User: The target is CMP/hydroxymethyl CMP hydrolase.

Target sequence: MEKREYIEGQLLYIAHPYGGDETNKERVQTYLKMLQAKYPEKTLFSPLHNWGYAPYDKDHQHKPMKDCLEVLQRCNALILCGNWRESRGCNQEYAAAYVMDMQIYEMKPTGEICSIE

Starting minibinder: SSDERFAPRRKYLLILISILEEELAKVPGMGAARAFIEAMKKVTAKGIELTPADKARMKRGFRAFMAEMNQ

Predicted starting complex, target first:
Amino acid sequence: MEKREYIEGQLLYIAHPYGGDETNKERVQTYLKMLQAKYPEKTLFSPLHNWGYAPYDKDHQHKPMKDCLEVLQRCNALILCGNWRESRGCNQEYAAAYVMDMQIYEMKPTGEICSIE
Amino acid sequence: SSDERFAPRRKYLLILISILEEELAKVPGMGAARAFIEAMKKVTAKGIELTPADKARMKRGFRAFMAEMNQ
């Protein structure tokens, strides 16, 4: 029987690069399906799917950041997906989670989850 | 002193600091937000893993910042 990485708490924040590229929503959906299969009892939050009603605008990026941070601070863990190290938005979320002493994990395209805190 | 485990985190902390400073440059007041930014600068300058006490202080500062932003 295959073991899964232990994650404390119910609410998981799934961060993935966006950069105004709509195909990133499809990429993150693949991660979400894998996470749902691995952790069917957890509640998953994806900012890319939740804030998609507002157009991407560099002049107003800070409002989506505030809203994302509001939700992130209520979550138990941050799961970083995709090429997150090159994403300004994911880097903001990482820094905030680190400062708040949250659980931080990386999910690889294979489905493997590793702690990176 | 510097810590190899902290070095990757330093980059991301500096990015968040930069973004918050940019946002606040156009807004008067925001004392809690400015205090949080200064606290982030101090812990980033230490160059080592945050202690539990540092993280507790940072969580309190973050909460005050978010409360201010929600007014």
């Amino acid at each position: 029987m295959e073991k899964r990485e232990y994650i404390e708490g119910q609410l998981l924040y799934i961060a993935h690069p966006y950069g105004g590229d709509e195909t990133n929503k499809e990429r993150v959906q693949t991660y979400l399906k894998m996470l749902q299969a691995k952790y069917p009892e957890k509640t998953l939050f994806s900012p890319l799917h939740n804030w998609g009603y507002a157009p991407y605008d560099k002049d107003h990026q800070h409002k989506p950041m505030k809203d994302c941070l509001e939700v992130l601070q209520r979550c138990n863990a941050l799961i970083l997906c995709g090429n997150w190290r090159e994403s300004r938005g994911c880097n903001q979320e990482y820094a905030a989670a680190y400062v708040m002493d949250m659980q931080i994990y990386e999910m690889k395209p294979t489905g493997e989850i590793c702690s990176i805190e | 002193s510097s810590d190899e485990r902290f070095a990757p985190r330093r980059k991301y902390l500096l990015i968040l600091i930069s973004i918050l400073e940019e946002e606040l440059a156009k807004v008067p007041g925001m004392g809690a937000a400015r205090a949080f930014i200064e606290a982030m600068k101090k812990v980033t300058a230490k160059g080592i893993e945050l202690t539990p006490a540092d993280k507790a202080r940072m969580k309190r500062g973050f909460r005050a910042f978010m409360a201010e932003m929600n007014q």

All structures and effects on binding here are a prediction model's presumably reasonable guesses, not measurements.

The first round pairs F6W with R9N. The binder's Phe6 only grazes target Tyr98, while Arg9 rests against target Tyr94 and Tyr98. What happens?

Advisor: The pair is disfavored by the calculation, so the starting design remains the current lead. No reliable bound structure emerges. Asparagine may be too short to cover the tyrosines, but the two substitutions cannot be judged separately.

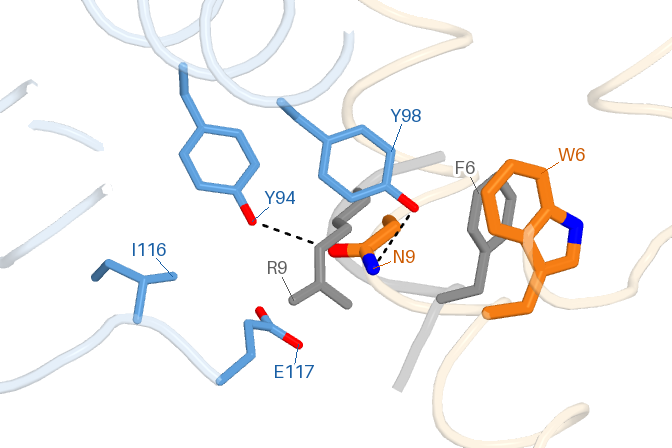
R9N and F6W near target Tyr94 and Tyr98, with old side chains gray, new ones orange and target residues blue. Here and below, any dashes link polar atoms that lie close in one sampled model; some don't hold up in repeat predictions, and the text doesn't count them.

User: What about N70K, in helix 3? Asn70 hydrogen-bonds to target Lys66 and Glu70.

Advisor: It gives a poorer predicted binder. The lysine forms a salt bridge with target Glu70 but sits near target Arg74. Repulsion and the lost bond to Lys66 may outweigh the new pairing.

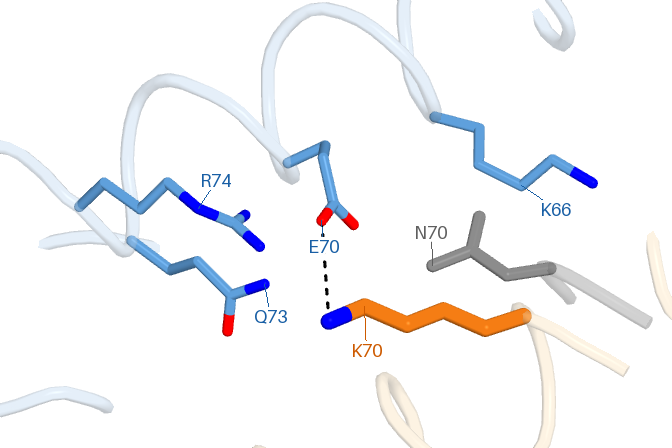
N70K with target Lys66, Glu70 and Arg74.

User: R9W changes only Arg9, the helix 1 residue lying against target Tyr94 and Tyr98. How does it fare?

Advisor: The calculation disfavors it. Tryptophan keeps only the Tyr98 contact, and binder Lys55 stops packing against target Asp101. A flexible, positive side chain may suit this spot better than a rigid ring.

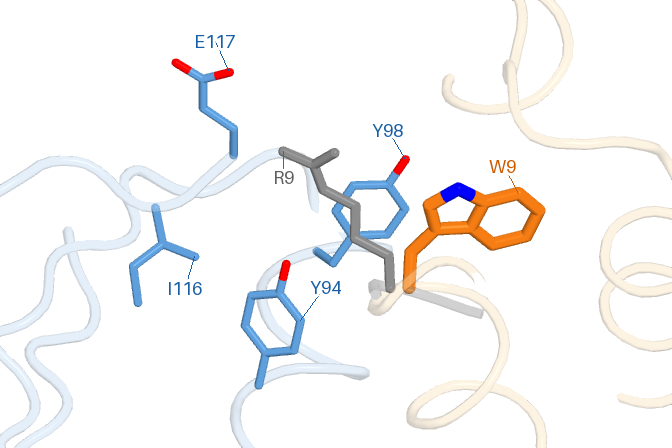
R9W with target Tyr94, Tyr98 and Glu117.

User: K55Y and F62Y come together in helix 3. Lys55 touches target Tyr98 and forms a salt bridge with Asp101; Phe62 meets target Leu69, Gln73 and Met100.

Advisor: This is a far poorer predicted binder, with no dependable placement on the target. Removing a charge pair and adding a hydroxyl to a largely nonpolar patch could each be costly, though neither is tested alone.

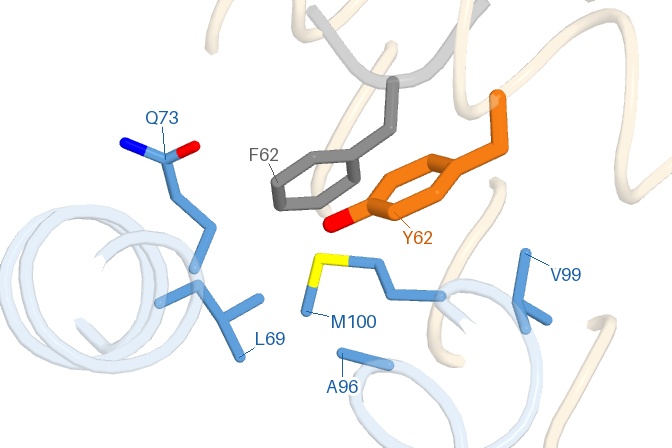
F62Y with target Leu69, Gln73 and Met100.

User: And L13Q? Leu13, in helix 1, leans on target Tyr98.

Advisor: It is strongly disfavored by the calculation, and the bound arrangement is uncertain. Polar glutamine probably disrupts nonpolar packing, either against the tyrosine or within the binder.

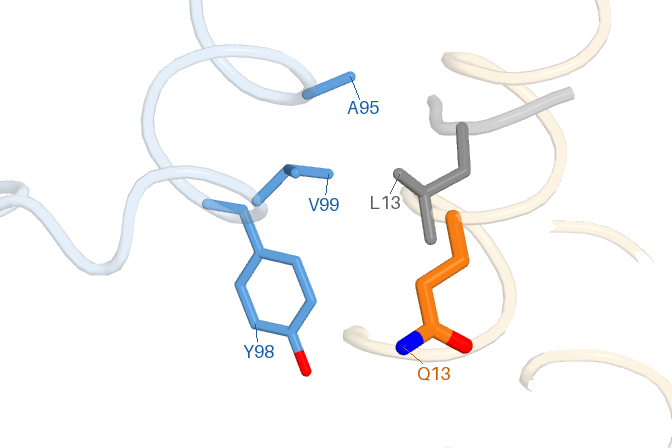
L13Q with target Ala95, Tyr98 and Val99.

User: M66H replaces the helix 3 methionine that lies against target Leu69 and Glu70. What follows?

Advisor: A poorer predicted binder results. The model cannot place it with confidence, but histidine plausibly fits beside the leucine less well than flexible, nonpolar methionine.

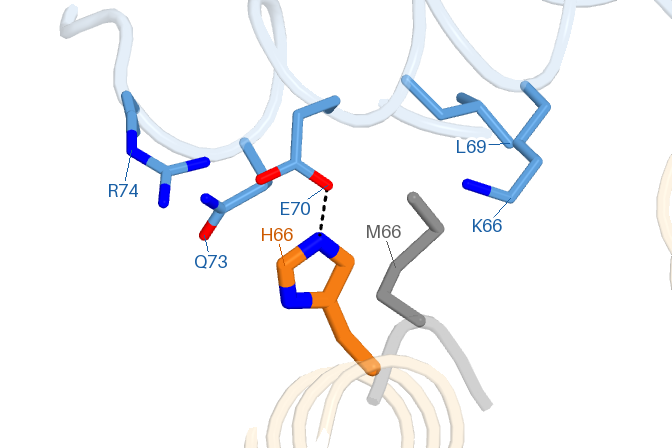
M66H with target Leu69, Glu70 and Gln73.

User: How about I19W, in helix 1? Ile19 contacts target Met65, Arg88 and Gln92.

Advisor: The calculation strongly favors it, and it becomes the current lead. Trp19 reaches target His62, Met65, Lys66, Leu69 and Gln92, while binder Ile15 picks up target Arg88 and Gln92. The broad ring seems to cover enough surface to offset some losses, including the salt bridge from binder Glu22 to target Arg88.

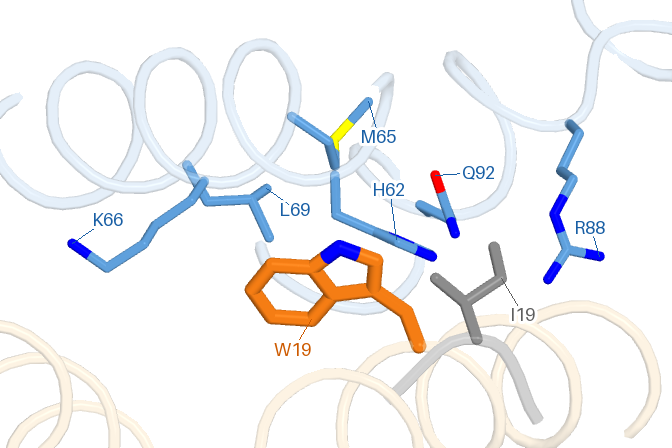
I19W with target His62, Met65, Lys66, Leu69 and Gln92.

User: With Trp19 carried forward, what does Y12R do? Tyr12, in helix 1, sits against target Trp84, Asn91 and Tyr94.

Advisor: Predicted binding is about the same, so Tyr12 stays. Arginine keeps those neighbors and hydrogen-bonds to Asn91, but it also approaches the positive target Arg85. The gain and the repulsion may cancel.

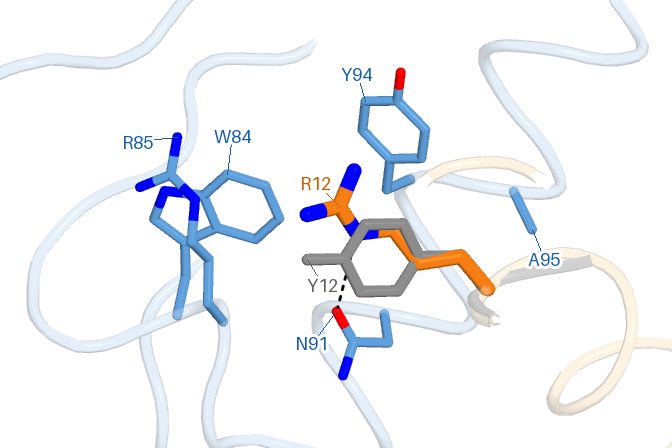
Y12R with target Trp84, Arg85, Asn91 and Tyr94.

User: In helix 3, Lys59 rests on target Met100. What comes of K59L?

Advisor: The variant is a far poorer predicted binder. Leucine still touches Met100, so the contacts do not explain the drop. The lost positive charge may matter, since acidic target Asp101 is nearby.

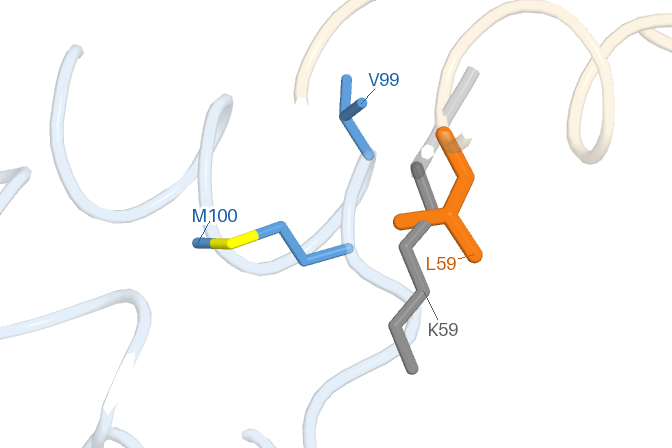
K59L with target Val99 and Met100.

User: And K59M, at that same contact with target Met100?

Advisor: It too is heavily disfavored by the calculation. The Met100 contact survives, while target Arg88 regains binder Glu22 and loses binder Ile15. Both nonpolar replacements fare badly, which suggests that lysine's charge counts for more than its packing.

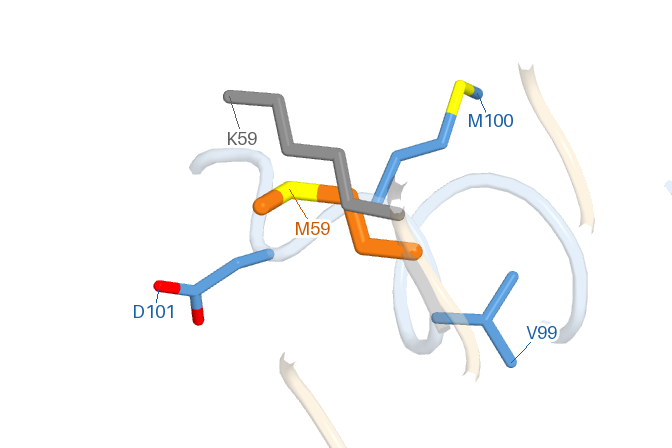
K59M with target Val99, Met100 and Asp101.

User: What about R9K? In the current lead, Arg9 lies against target Tyr94 and Tyr98, hydrogen-bonds to Tyr94 and forms a salt bridge with target Glu117.

Advisor: This is a far better predicted binder and takes over as the current lead. Lys9 keeps both tyrosine contacts without those polar bonds, and the backbone of binder Leu50 gains a hydrogen bond to Tyr98. A slimmer positive side chain may let the binder's loop settle closer, though the contacts hardly explain so large a gain.

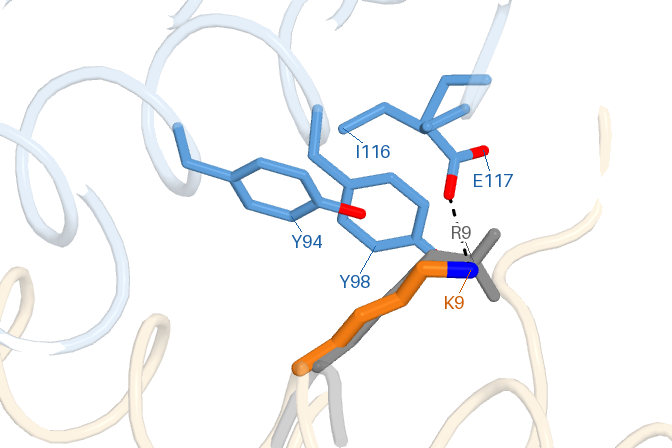
R9K with target Tyr94, Tyr98 and Glu117.

User: On top of Lys9 and Trp19 comes L50P. Leu50 is the loop residue that touches target Tyr98 and bonds to it through the backbone.

Advisor: The calculation is essentially indifferent, and the current lead stands. Proline only brushes Tyr98 and the hydrogen bond disappears, but binder Phe6 now meets that ring. Small gains and losses across the interface appear to balance.

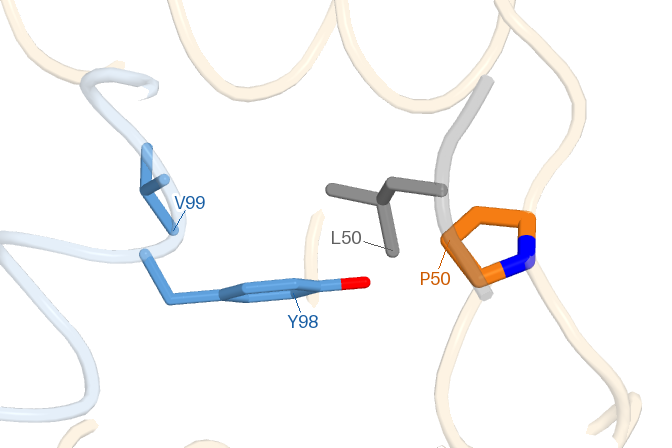
L50P with target Tyr98 and Val99.

User: E49T is in the same loop. Glu49 hydrogen-bonds to target Tyr98 and lies near the like charge of target Glu117. What is the result?

Advisor: It comes out as a poorer predicted binder. Threonine makes no lasting target contact, and binder Met40 and Met58 both lose touch with target Val99. Glutamate's reach to Tyr98 may be worth more than relief from the repulsion.

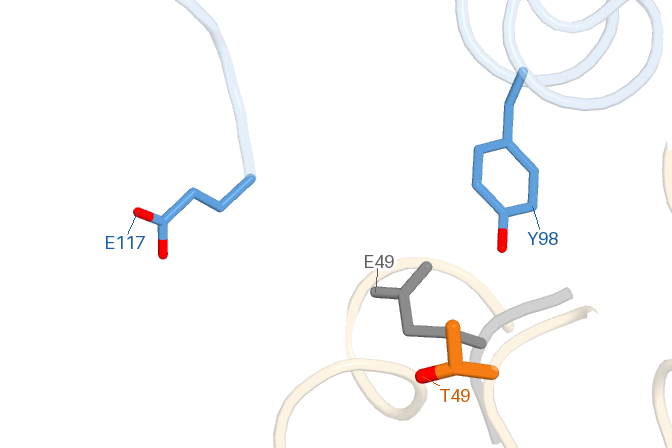
E49T with target Tyr98 and Glu117.

User: This round combines Y12A with L50P. Tyr12 contacts target Trp84, Asn91 and Tyr94, and Leu50 holds target Tyr98.

Advisor: The pair is favored by the calculation, and both substitutions enter the current lead. Ala12 sits against target Asn91, Tyr94 and Ala95, while Pro50 just skims Tyr98. Binder Lys11 gains a hydrogen bond to the backbone of target Arg85, and binder Phe6 replaces Leu13 against Tyr98. Since L50P alone changes little, alanine probably supplies the gain, perhaps by letting helix 1 sit closer, though it may need the proline.

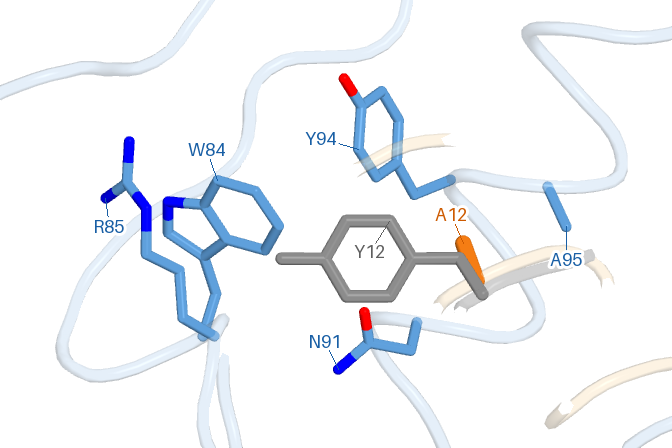
Y12A with target Arg85, Asn91, Tyr94 and Ala95.

User: What does A12P do, given that Ala12 touches target Asn91, Tyr94 and Ala95?

Advisor: The calculation disfavors it, so alanine stays. Proline keeps the same neighbors, but binder Lys59 loses the salt bridge it makes to target Asp101 in the current lead. Proline lacks a backbone amide hydrogen and may distort helix 1.

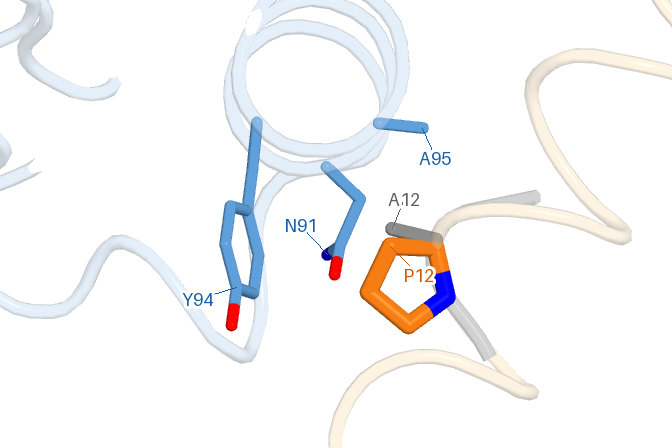
A12P with target Asn91, Tyr94 and Ala95.

User: How about W19I with M58L? Trp19 covers target Met65, Lys66, Leu69 and Gln92, and Met58, in helix 3, touches target Val99.

Advisor: Predicted binding is roughly unchanged, and the current lead is kept. Ile19 meets target Arg88 and Gln92, Leu58 keeps Val99, and binder Leu20 picks up Met65. Tryptophan's earlier advantage may depend on the surrounding sequence, or M58L may compensate for its loss; this round cannot distinguish the two.

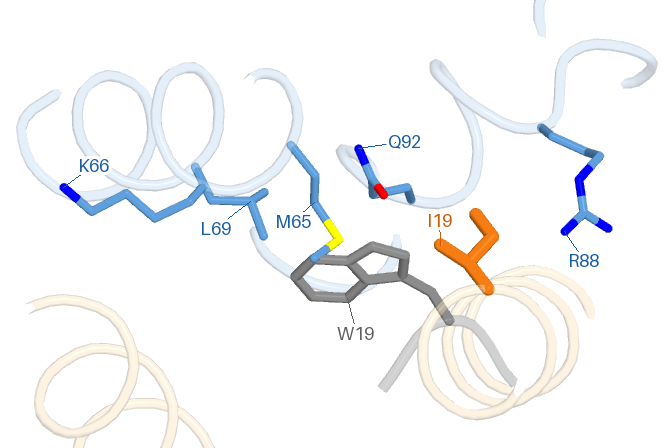
W19I with target Met65, Lys66, Leu69, Arg88 and Gln92.

User: Which design ranks best overall?

Advisor: The one carrying R9K, Y12A, I19W and L50P. It is a far better predicted binder than the start, with a confidently modelled interface.

Its sequence: SSDERFAPKRKALLILISWLEEELAKVPGMGAARAFIEAMKKVTAKGIEPTPADKARMKRGFRAFMAEMNQ

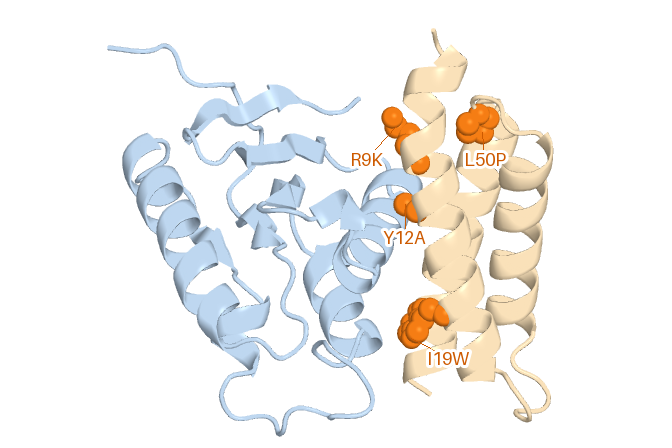
The whole final complex, with the target pale blue, the binder pale orange and side chains that differ from the start as orange spheres.

User: What does this target want from a binder?

Advisor: The predictions favor nonpolar contacts from two helices, bordered by charged and polar residues. On binder helix 1, they prefer lysine at position 9 beside target Tyr98 and, at least alongside Pro50, a small alanine at 12. Binder Ile15 and Leu16 cover the target helix around Gln92. Tryptophan at 19 extends the interface to target Lys66 and Leu69, although isoleucine with Leu58 does about as well in the final setting.

On helix 3, binder Met58, Phe62 and Met66 cover the patch formed by target Leu69, Val99 and Met100. Binder Lys55 and Lys59 pair with target Asp101, with the clearest case for positive charge at 59. The predictions also favor keeping binder Asn70 and the loop's Glu49.

They argue against nonpolar replacements for binder Lys59, glutamine at 13, histidine at 66, tryptophan at 9, lysine at 70 and paired tyrosines at 55 and 62. Proline is tolerated in the loop at 50 but disfavored in the helix at 12.